The target was a helix-turn-helix protein from Bacilli, possibly one domain of a longer chain.

Target sequence: MLRIKELLEEKNISIYQLSKLTGLYDSTLNNIVNNSEANPTFNKICKIADALEVSLDELRGDKHDPH

Starting antibody Fv, numbered sequentially along each chain: VH: QVQLPESGPRLVKPSETLSLTCSVSGESIGSSKNSWTWIRQHPGKGLEWIGNILYNGHTMYSPSLKTRLTISIDTSKNQFYLRLNSATAADTAVYYCAREGQSTDSSGNINFLMDVWGQGTTVTVSS VL: DIVMTQSPLSLPVTPGEPASISCRSSQSLKNIVGRTLLDWYLQKPGQSPQLLIYLASNRFSGVPDRFSGSGSGTYFTLKISRVEAEDVGVYYCMQNLLAPLTFGQGTKVEIK

Backbone model:
Amino acid sequence: MLRIKELLEEKNISIYQLSKLTGLYDSTLNNIVNNSEANPTFNKICKIADALEVSLDELRGDKHDPH
Amino acid sequence: QVQLPESGPRLVKPSETLSLTCSVSGESIGSSKNSWTWIRQHPGKGLEWIGNILYNGHTMYSPSLKTRLTISIDTSKNQFYLRLNSATAADTAVYYCAREGQSTDSSGNINFLMDVWGQGTTVTVSS
Amino acid sequence: DIVMTQSPLSLPVTPGEPASISCRSSQSLKNIVGRTLLDWYLQKPGQSPQLLIYLASNRFSGVPDRFSGSGSGTYFTLKISRVEAEDVGVYYCMQNLLAPLTFGQGTKVEIK
């Protein structure tokens, strides 16, 4: 489960703002953020990580929930 | 057509709260494709972005105003609001609300358009 | 904050002649897919700002084709191929990449 929703809240970045930074559709990002069964491509995950200025490890959240 | 009239008191005394309303007509303020924005213009000066609010209630504020600023949204009234606490003479300005819409072209590229502006309302902060 | 710097700040023009306004940003306005989030506005006397150009080079609906925008990265230009009397006002560039959204100081275009 990706920590994107939590990171957006921590950084006060809207899905709208993330769309500006990543060039991804608002609907695509909304699905990635809110749908636990989303399976985004690696390229999309990298764009989101770059836009949020976080590492992929931070995006995964493994250090807090190894499952 | 979409219109965004601003309203509120034209004279605010120092230390009081500056409160403005933007009334949206011609579309729902709850659309996930829009950001609702406040911008001001000091007398004889340029434009200053104040902040915005999204359909889900998330806000972004200008750092210089953040400690005094609240932007809120009421989808049932189709309105969004500006509150600026502890007003000073430096807050004297014309205040605009604006819509920033998001649309996509045929190539999937996203266009971001601040395409609808209110007519502006002048607020004077003076004793 | 991204600082936007316009030049010139005052631009007296003769109708029928071309005009050019530049805008520089303190950092690149490209998002991670290469789109440039730079807009141009005109504020005619006594009016609200109106959108002219978005994404550096796209004319907004109803904007005459005498207006064109160009540039990428940190340097941008708005050109008016033949200035008309109705083009007077203050022109602003704005970056729309990162909050706080920021405007240039404005370029006042007036008939000399």
């Amino acid at each position: 489960m990706l920590r994107i929703k939590e990171l957006l809240e921590e950084k006060n970045i809207s899905i709208y703002q993330l769309s500006k930074l990543t060039g991804l559709y608002d609907s695509t990002l909304n699905n990635i953020v809110n749908n636990s069964e989303a399976n985004p491509t690696f390229n999309k995950i990298c764009k989101i990580a770059d836009a949020l200025e976080v590492s992929l490890d931070e995006l995964r959240g493994d250090k807090h929930d190894p499952h | 057509q979409v219109q965004l009239p601003e309203s509120g008191p034209r004279l605010v005394k120092p230390s009081e709260t500056l409160s403005l309303t933007c009334s949206v007509s011609g579309e729902s303020i709850g659309s996930s494709k829009n950001s609702w924005t406040w911008i001001r213009q000091h007398p004889g000066k340029g434009l200053e972005w104040i902040g915005n609010i999204l359909y889900n209630g998330h806000t972004m504020y200008s750092p210089s105003l953040k400690t005094r600023l609240t932007i809120s949204i009421d989808t049932s009234k189709n309105q969004f609001y500006l509150r600026l606490n502890s007003a000073t003479a430096a807050d004297t300005a014309v205040y605009y609300c604006a819509r920033e819409g998001q649309s996509t072209d045929s190539s999937g590229n996203i266009n971001f358009l601040m395409d609808v502006w209110g007519q502006g309302t002048t607020v004077t902060v003076s004793s | 904050d991204i600082v936007m710097t316009q030049s010139p700040l005052s631009l007296p023009v003769t109708p029928g002649e071309p005009a050019s306004i530049s805008c520089r940003s303190s950092q690149s306005l490209k998002n991670i897919v290469g789109r440039t989030l730079l807009d141009w506005y005109l504020q005619k006397p006594g009016q609200s700002p109106q959108l002219l150009i978005y994404l550096a080079s796209n004319r907004f609906s109803g904007v005459p084709d005498r207006f064109s925008g160009s540039g990428s990265g940190t340097y941008f230009t708005l050109k008016i191929s033949r200035v008309e009397a109705e083009d007077v006002g203050v022109y602003y560039c704005m970056q729309n990449l990162l909050a706080p959204l920021t405007f240039g100081q404005g370029t006042k275009v007036e008939i000399k």

Every structure and binding outcome here was predicted by computation, and none was measured.

Against the target, the first mutant, heavy-chain S32→R/T104→S/G108→D with light-chain N31→S, made for a far worse predicted binder than the starting design. Light-chain N31, in CDR-L1, had hydrogen-bonded to the backbone of target K20 and lain against L21. Heavy-chain T104 had rested on target Y25, while S32 and G108 only grazed D26 and Y25, respectively. The mutant could not be placed reliably on the target, so the loss could not be traced to any one substitution.

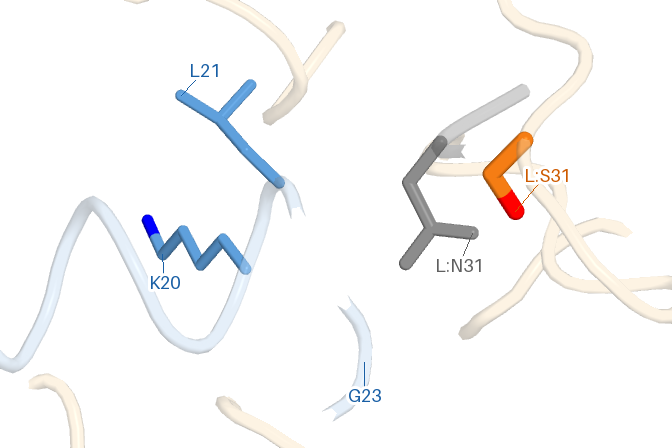
Light-chain N31→S laid onto the earlier pose near target K20, L21 and G23, with the old side chain gray, the new one orange and target residues blue. In every panel, a dashed line is a polar contact in that particular model; only those that persist from model to model count as bonds in the text.

Heavy-chain S35→G left the binder weaker in the prediction. This CDR-H1 serine had only brushed target Y16, and glycine made no lasting contact, although heavy-chain M60 now met Y16. So small a change in contacts hardly explained the result; glycine may have loosened the loop. The starting design remained the best design so far.

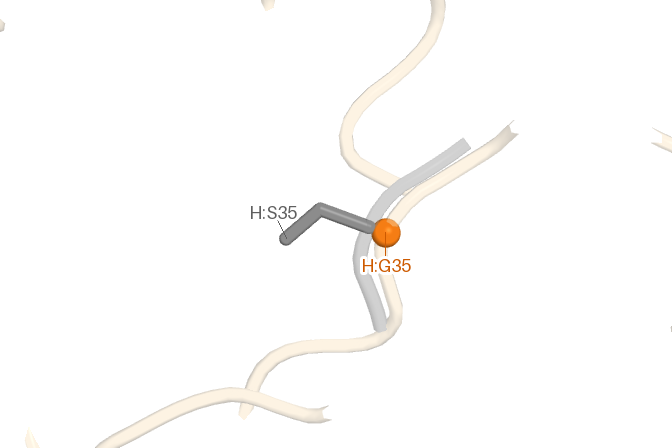
Heavy-chain S35→G, with the old binder laid onto the new pose and no target residue close enough to be drawn.

What was modeled next was light-chain L37→P, and it appeared to impair binding severely. The CDR-L1 leucine had lain against K20, on a target helix, and with proline no dependable pose emerged. Proline has less reach, lacks a backbone NH and restricts the chain, so it may have both uncovered the lysine and distorted the loop.

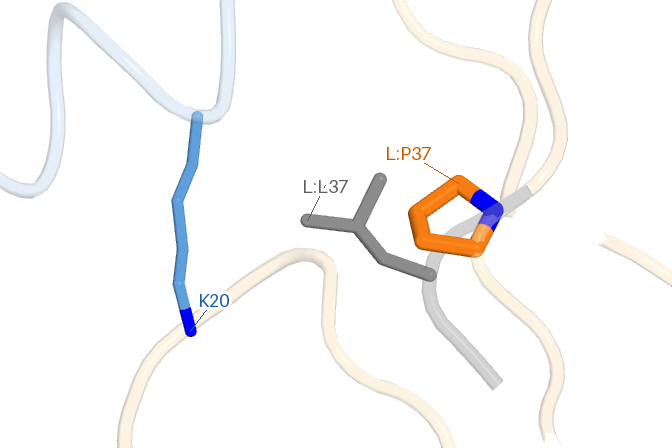
Light-chain L37→P beside target K20.

Light-chain L37→E made for a far worse predicted binder, again with no trustworthy pose. Glutamate might seem a natural partner for target K20, but a lysine carries its charge at the end of a long hydrocarbon stem. Leucine had probably been covering that stem, a job for which a carboxylate is poorly suited.

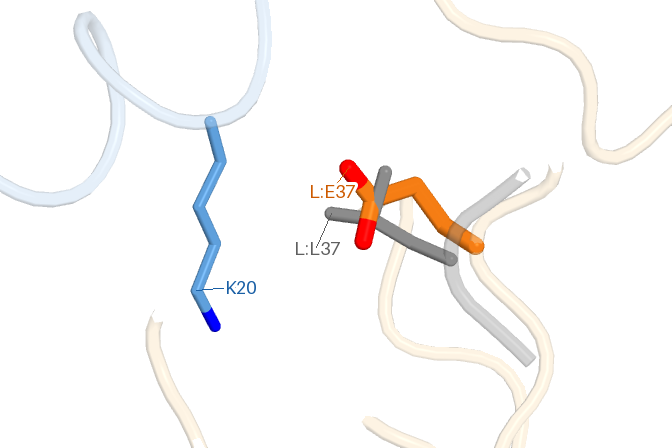
Light-chain L37→E laid onto the earlier pose beside target K20.

Heavy-chain L54→F left predicted binding about as strong as before. In CDR-H2, phenylalanine kept leucine's contact with target Y16 and also reached D26. Heavy-chain M60 came onto Y16, while T104 left Y25. The site evidently had room for either hydrophobic side chain, but the ring brought no net benefit and was not kept.

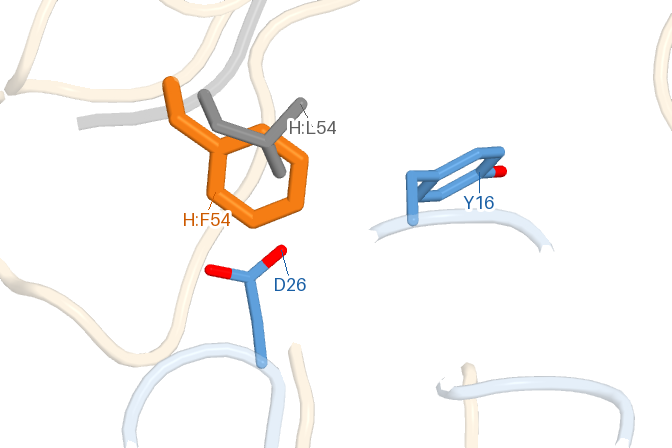
Heavy-chain L54→F near target Y16 and D26, with the old binder laid onto the new pose.

The next model carried light-chain V33→S, which appeared to leave binding essentially unaffected. Valine, in CDR-L1, had nestled against target T22 and K47. Serine instead hydrogen-bonded to the T22 backbone and to K47, and neighboring light-chain I32 picked up contact with target L21. Polar bonds seemed to be an even trade for nonpolar contact here, and valine stayed.

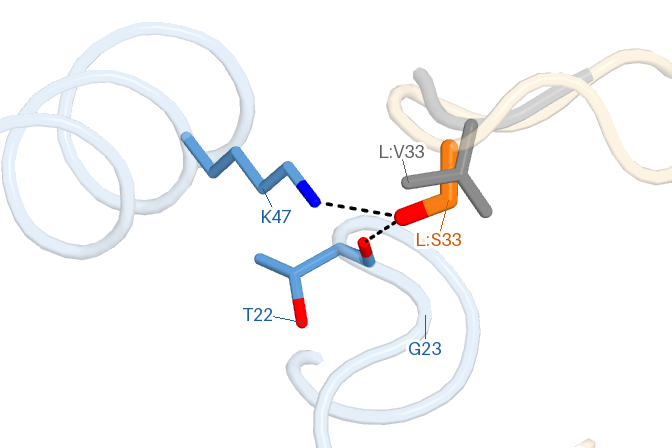
Light-chain V33→S among target T22, G23 and K47.

Against the target, heavy-chain E100→D made for a binder predicted to be about equal. The CDR-H3 glutamate had lain against target Y16, hydrogen-bonded to it and formed a salt bridge with K20. Aspartate preserved all of this and added a backbone hydrogen bond to Y16. Heavy-chain S32 and H58 also bonded to target D26 and N12, respectively, and light-chain I32 met L21, without a net gain. Either acid apparently served, and glutamate was retained.

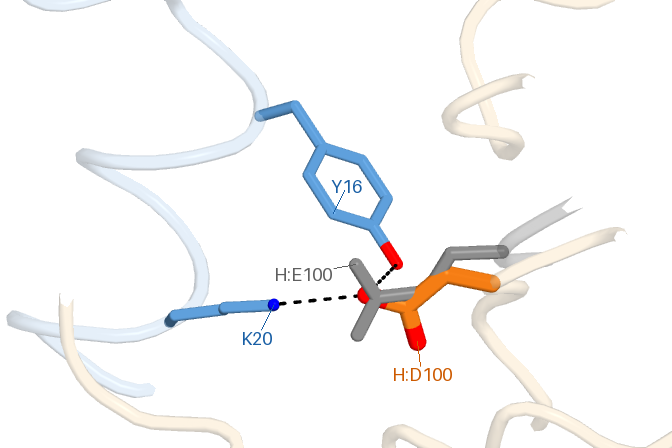
Heavy-chain E100→D with target Y16 and K20.

Light-chain L37→S left the binder weaker in the model. Serine did not hold leucine's contact with target K20. Heavy-chain T104 also slipped off Y25 and light-chain V33 off K47, though heavy-chain M60 gained Y16. Together with proline and glutamate, this suggested that the position needed nonpolar bulk long enough to reach the lysine.

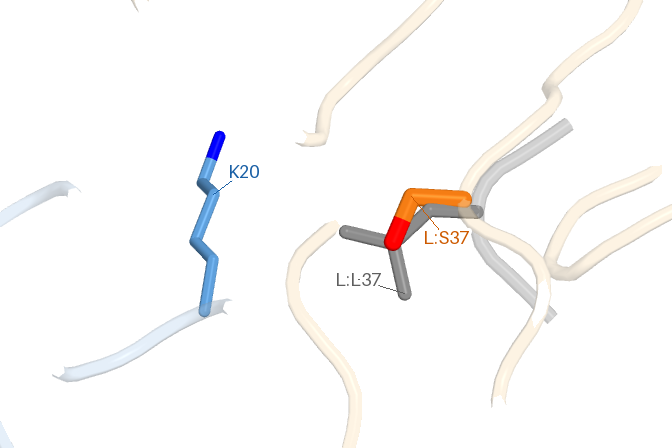
Light-chain L37→S beside target K20.

What was modeled in this case was light-chain V33→W, and it appeared to impair binding. Tryptophan kept valine's contacts with target T22 and K47 and hydrogen-bonded to the T22 backbone. CDR-H3 contacts shifted too: heavy-chain Q102 met target Y25 and I110 met G23, while T104 lost Y25. These contacts did not explain the decline. Since serine had been tolerated, the large ring may simply have fitted awkwardly.

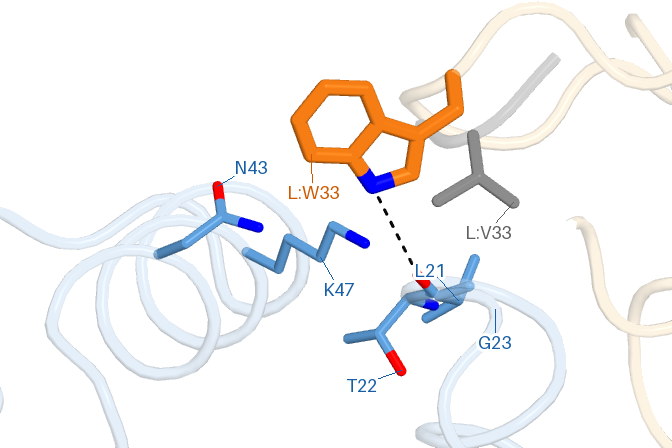
Light-chain V33→W among target L21, T22, G23, N43 and K47.

Light-chain I32→V made for a better predicted binder. Isoleucine, in CDR-L1, had shared a backbone-to-backbone hydrogen bond with target L21 and touched T22 and K47. Valine kept these and also settled against L21, D50 and A51. Being one carbon smaller probably let it sit more snugly between the two target helices. Heavy-chain M60 gained Y16, while heavy-chain T104 lost Y25 and light-chain L97 lost its backbone bond to Q17. This mutant became the best design so far.

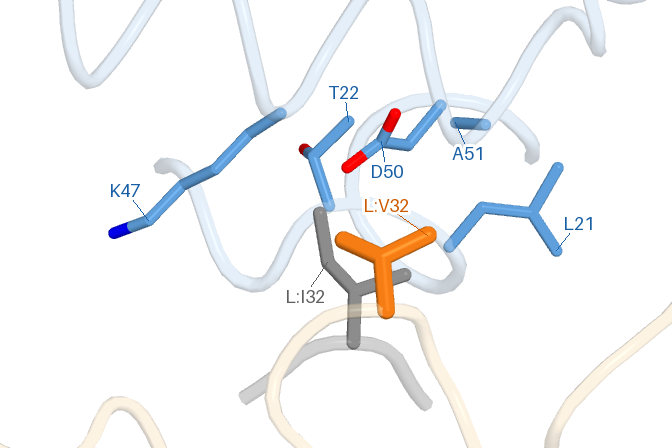
Light-chain I32→V among target L21, T22, K47, D50 and A51.

Heavy-chain S35→G/E100→P/S103→T/I110→L left the binder predicted to be weaker than that design. Proline still touched target Y16 but gave up glutamate's hydrogen bond to it and the salt bridge with K20. Positions 35 and 103 lost their faint contacts, and L110 kept target L24 and Y25 but not G23. Heavy-chain M60 and light-chain L98 also left the target, while light-chain L97 regained Q17. Losing the acid was a plausible cause, but S35→G had been unfavorable alone, so the blame could not be assigned.

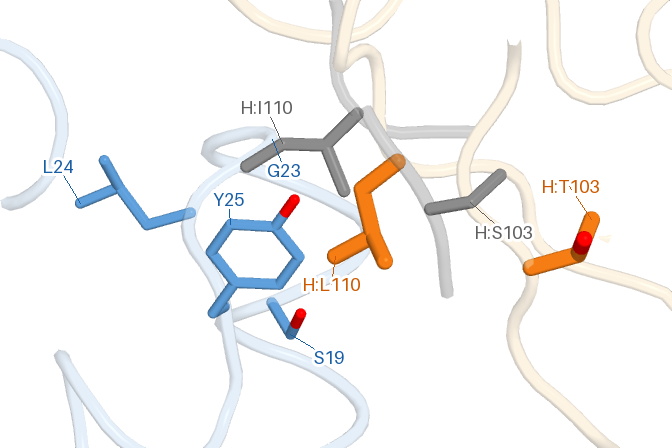
Heavy-chain I110→L and S103→T near target S19, G23, L24 and Y25.

Heavy-chain K33→R was modeled next and appeared to leave binding much the same. In CDR-H1, lysine had skimmed target S27, and arginine skimmed Y25 instead. Light-chain L97 recovered its bond to Q17, while light-chain L98 lost L21 and heavy-chain M60 lost Q17. Swapping one lightly engaged positive side chain for another seemed to matter little, and lysine stayed.

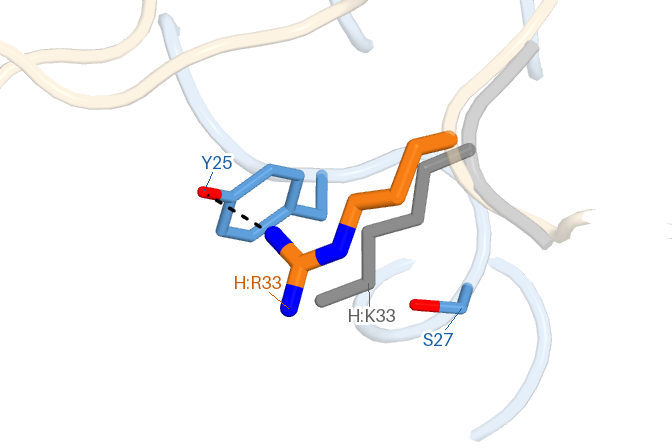
Heavy-chain K33→R near target Y25 and S27.

Against the target, heavy-chain S103→Y/I110→L with light-chain N96→S/L98→K made for a better predicted binder. In CDR-L3, K98 traded leucine's contact with target L21 for a salt bridge with E53, and S96 kept the backbone hydrogen bond to K20 while dropping asparagine's side-chain bond. In CDR-H3, Y103 found no steady partner, and L110 touched only Y25, where isoleucine had also covered G23 and L24.

Elsewhere on the heavy chain, K33 formed a salt bridge with target D26 and H58 bonded to and lay against N12, while M60 lost Y16 and Q17 and T104 lost a hydrogen bond to Y25. The new charge pairs offered a reasonable explanation, but no substitution was tested alone. All four were carried forward in the best design so far.

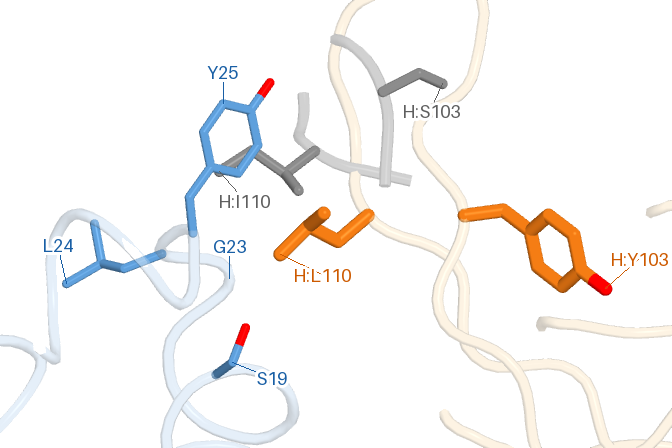
Heavy-chain I110→L and S103→Y near target S19, G23, L24 and Y25.

Light-chain L37→F left the binder stronger in the prediction. Phenylalanine lay against target K20 just as leucine had, and no other contact changed. Its broad ring may have covered the lysine's stem more fully or interacted with its positive charge. That fitted the earlier losses with proline, glutamate and serine, none of which offered a large nonpolar face. This mutant became the best design so far.

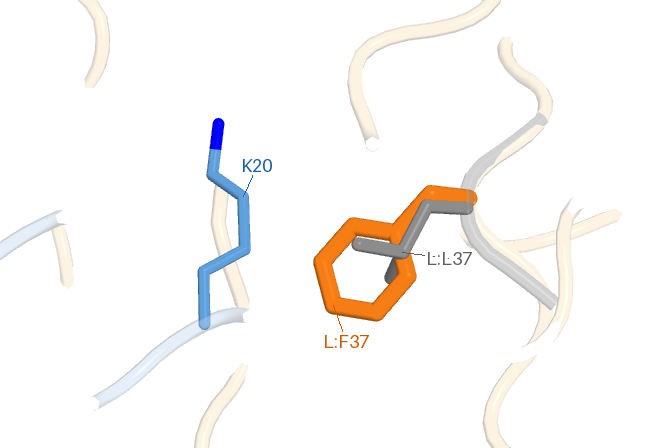
Light-chain L37→F beside target K20.

The next model combined heavy-chain H58→K/G108→R/F112→I with light-chain F37→E, and this appeared to impair binding severely. H58 had engaged target N12 and S14, the G108 backbone had bonded to Y25, F112 had spanned Y16, S19 and K20, and F37 had covered K20. No reliable pose remained. Glutamate at light-chain 37 had already been very damaging alone in the starting design, so little could be concluded about the other substitutions.

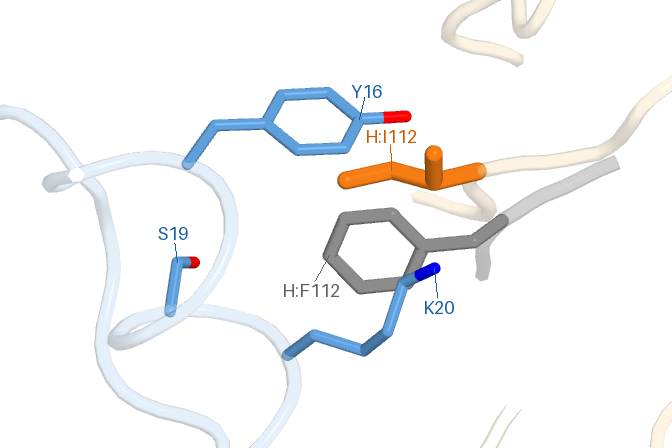
Heavy-chain F112→I laid onto the earlier pose near target Y16, S19 and K20.

Heavy-chain S35→T/G101→D/G108→H/F112→N made for a far worse predicted binder. T35 kept serine's contact with target Y16, but D101 lost glycine's slight touch there, and H108 only grazed Y25 where glycine had made a backbone hydrogen bond. N112 retained K20 but no longer reached Y16 or S19, and the salt bridge from heavy-chain K33 to target D26 disappeared. Removing the ring and replacing two CDR-H3 glycines, which may have allowed the loop its shape, could each have contributed.

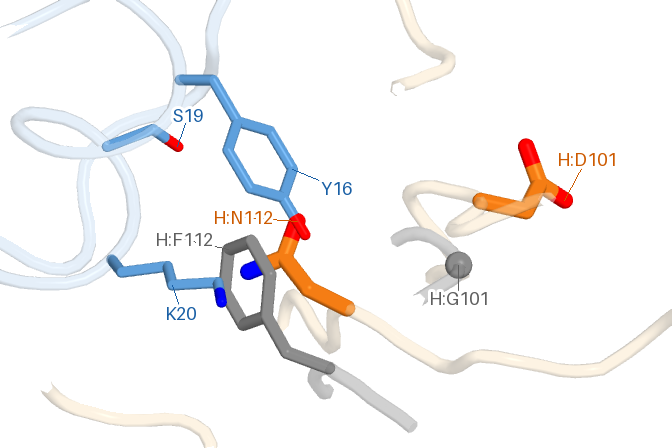
Heavy-chain F112→N and G101→D near target Y16, S19 and K20.

The best design overall carried heavy-chain S103→Y/I110→L and light-chain I32→V/L37→F/N96→S/L98→K. It had a confidently modeled interface and was predicted to bind far better than the starting design.

Final sequence: VH: QVQLPESGPRLVKPSETLSLTCSVSGESIGSSKNSWTWIRQHPGKGLEWIGNILYNGHTMYSPSLKTRLTISIDTSKNQFYLRLNSATAADTAVYYCAREGQYTDSSGNLNFLMDVWGQGTTVTVSS VL: DIVMTQSPLSLPVTPGEPASISCRSSQSLKNVVGRTFLDWYLQKPGQSPQLLIYLASNRFSGVPDRFSGSGSGTYFTLKISRVEAEDVGVYYCMQSLKAPLTFGQGTKVEIK

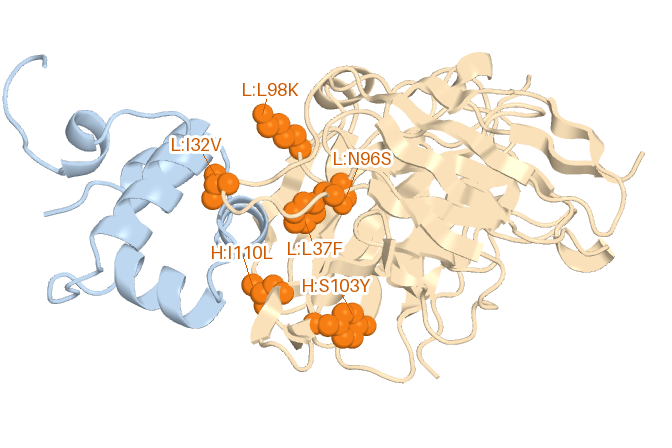
The final complex, with the target pale blue, the binder pale orange and side chains that differ from the start shown as orange spheres.

The predictions favored a binder built around the target helix bearing Y16 and K20. The clearest preference was for a large nonpolar side chain at light-chain 37, with phenylalanine ahead of leucine. Target K20 was also held by an acid at heavy-chain 100, phenylalanine at heavy-chain 112 and hydrogen bonds from light-chain 31 and 96, while Y16 accepted either leucine or phenylalanine at heavy-chain 54. Near target L21, T22 and K47, the models favored compact residues: valine at light-chain 32, and valine or serine at 33. Around the edges, the best design paired light-chain K98 with target E53, heavy-chain K33 with D26, heavy-chain H58 with N12, and heavy-chain G108 and L110 with Y25, although the separate worth of these contacts was not established.

The predictions argued against proline, glutamate or serine at light-chain 37, tryptophan at light-chain 33 and glycine at heavy-chain 35. Replacing light-chain N31, heavy-chain G108 or F112, or the acid at heavy-chain 100 also looked risky, though that evidence came only from mutants with several substitutions.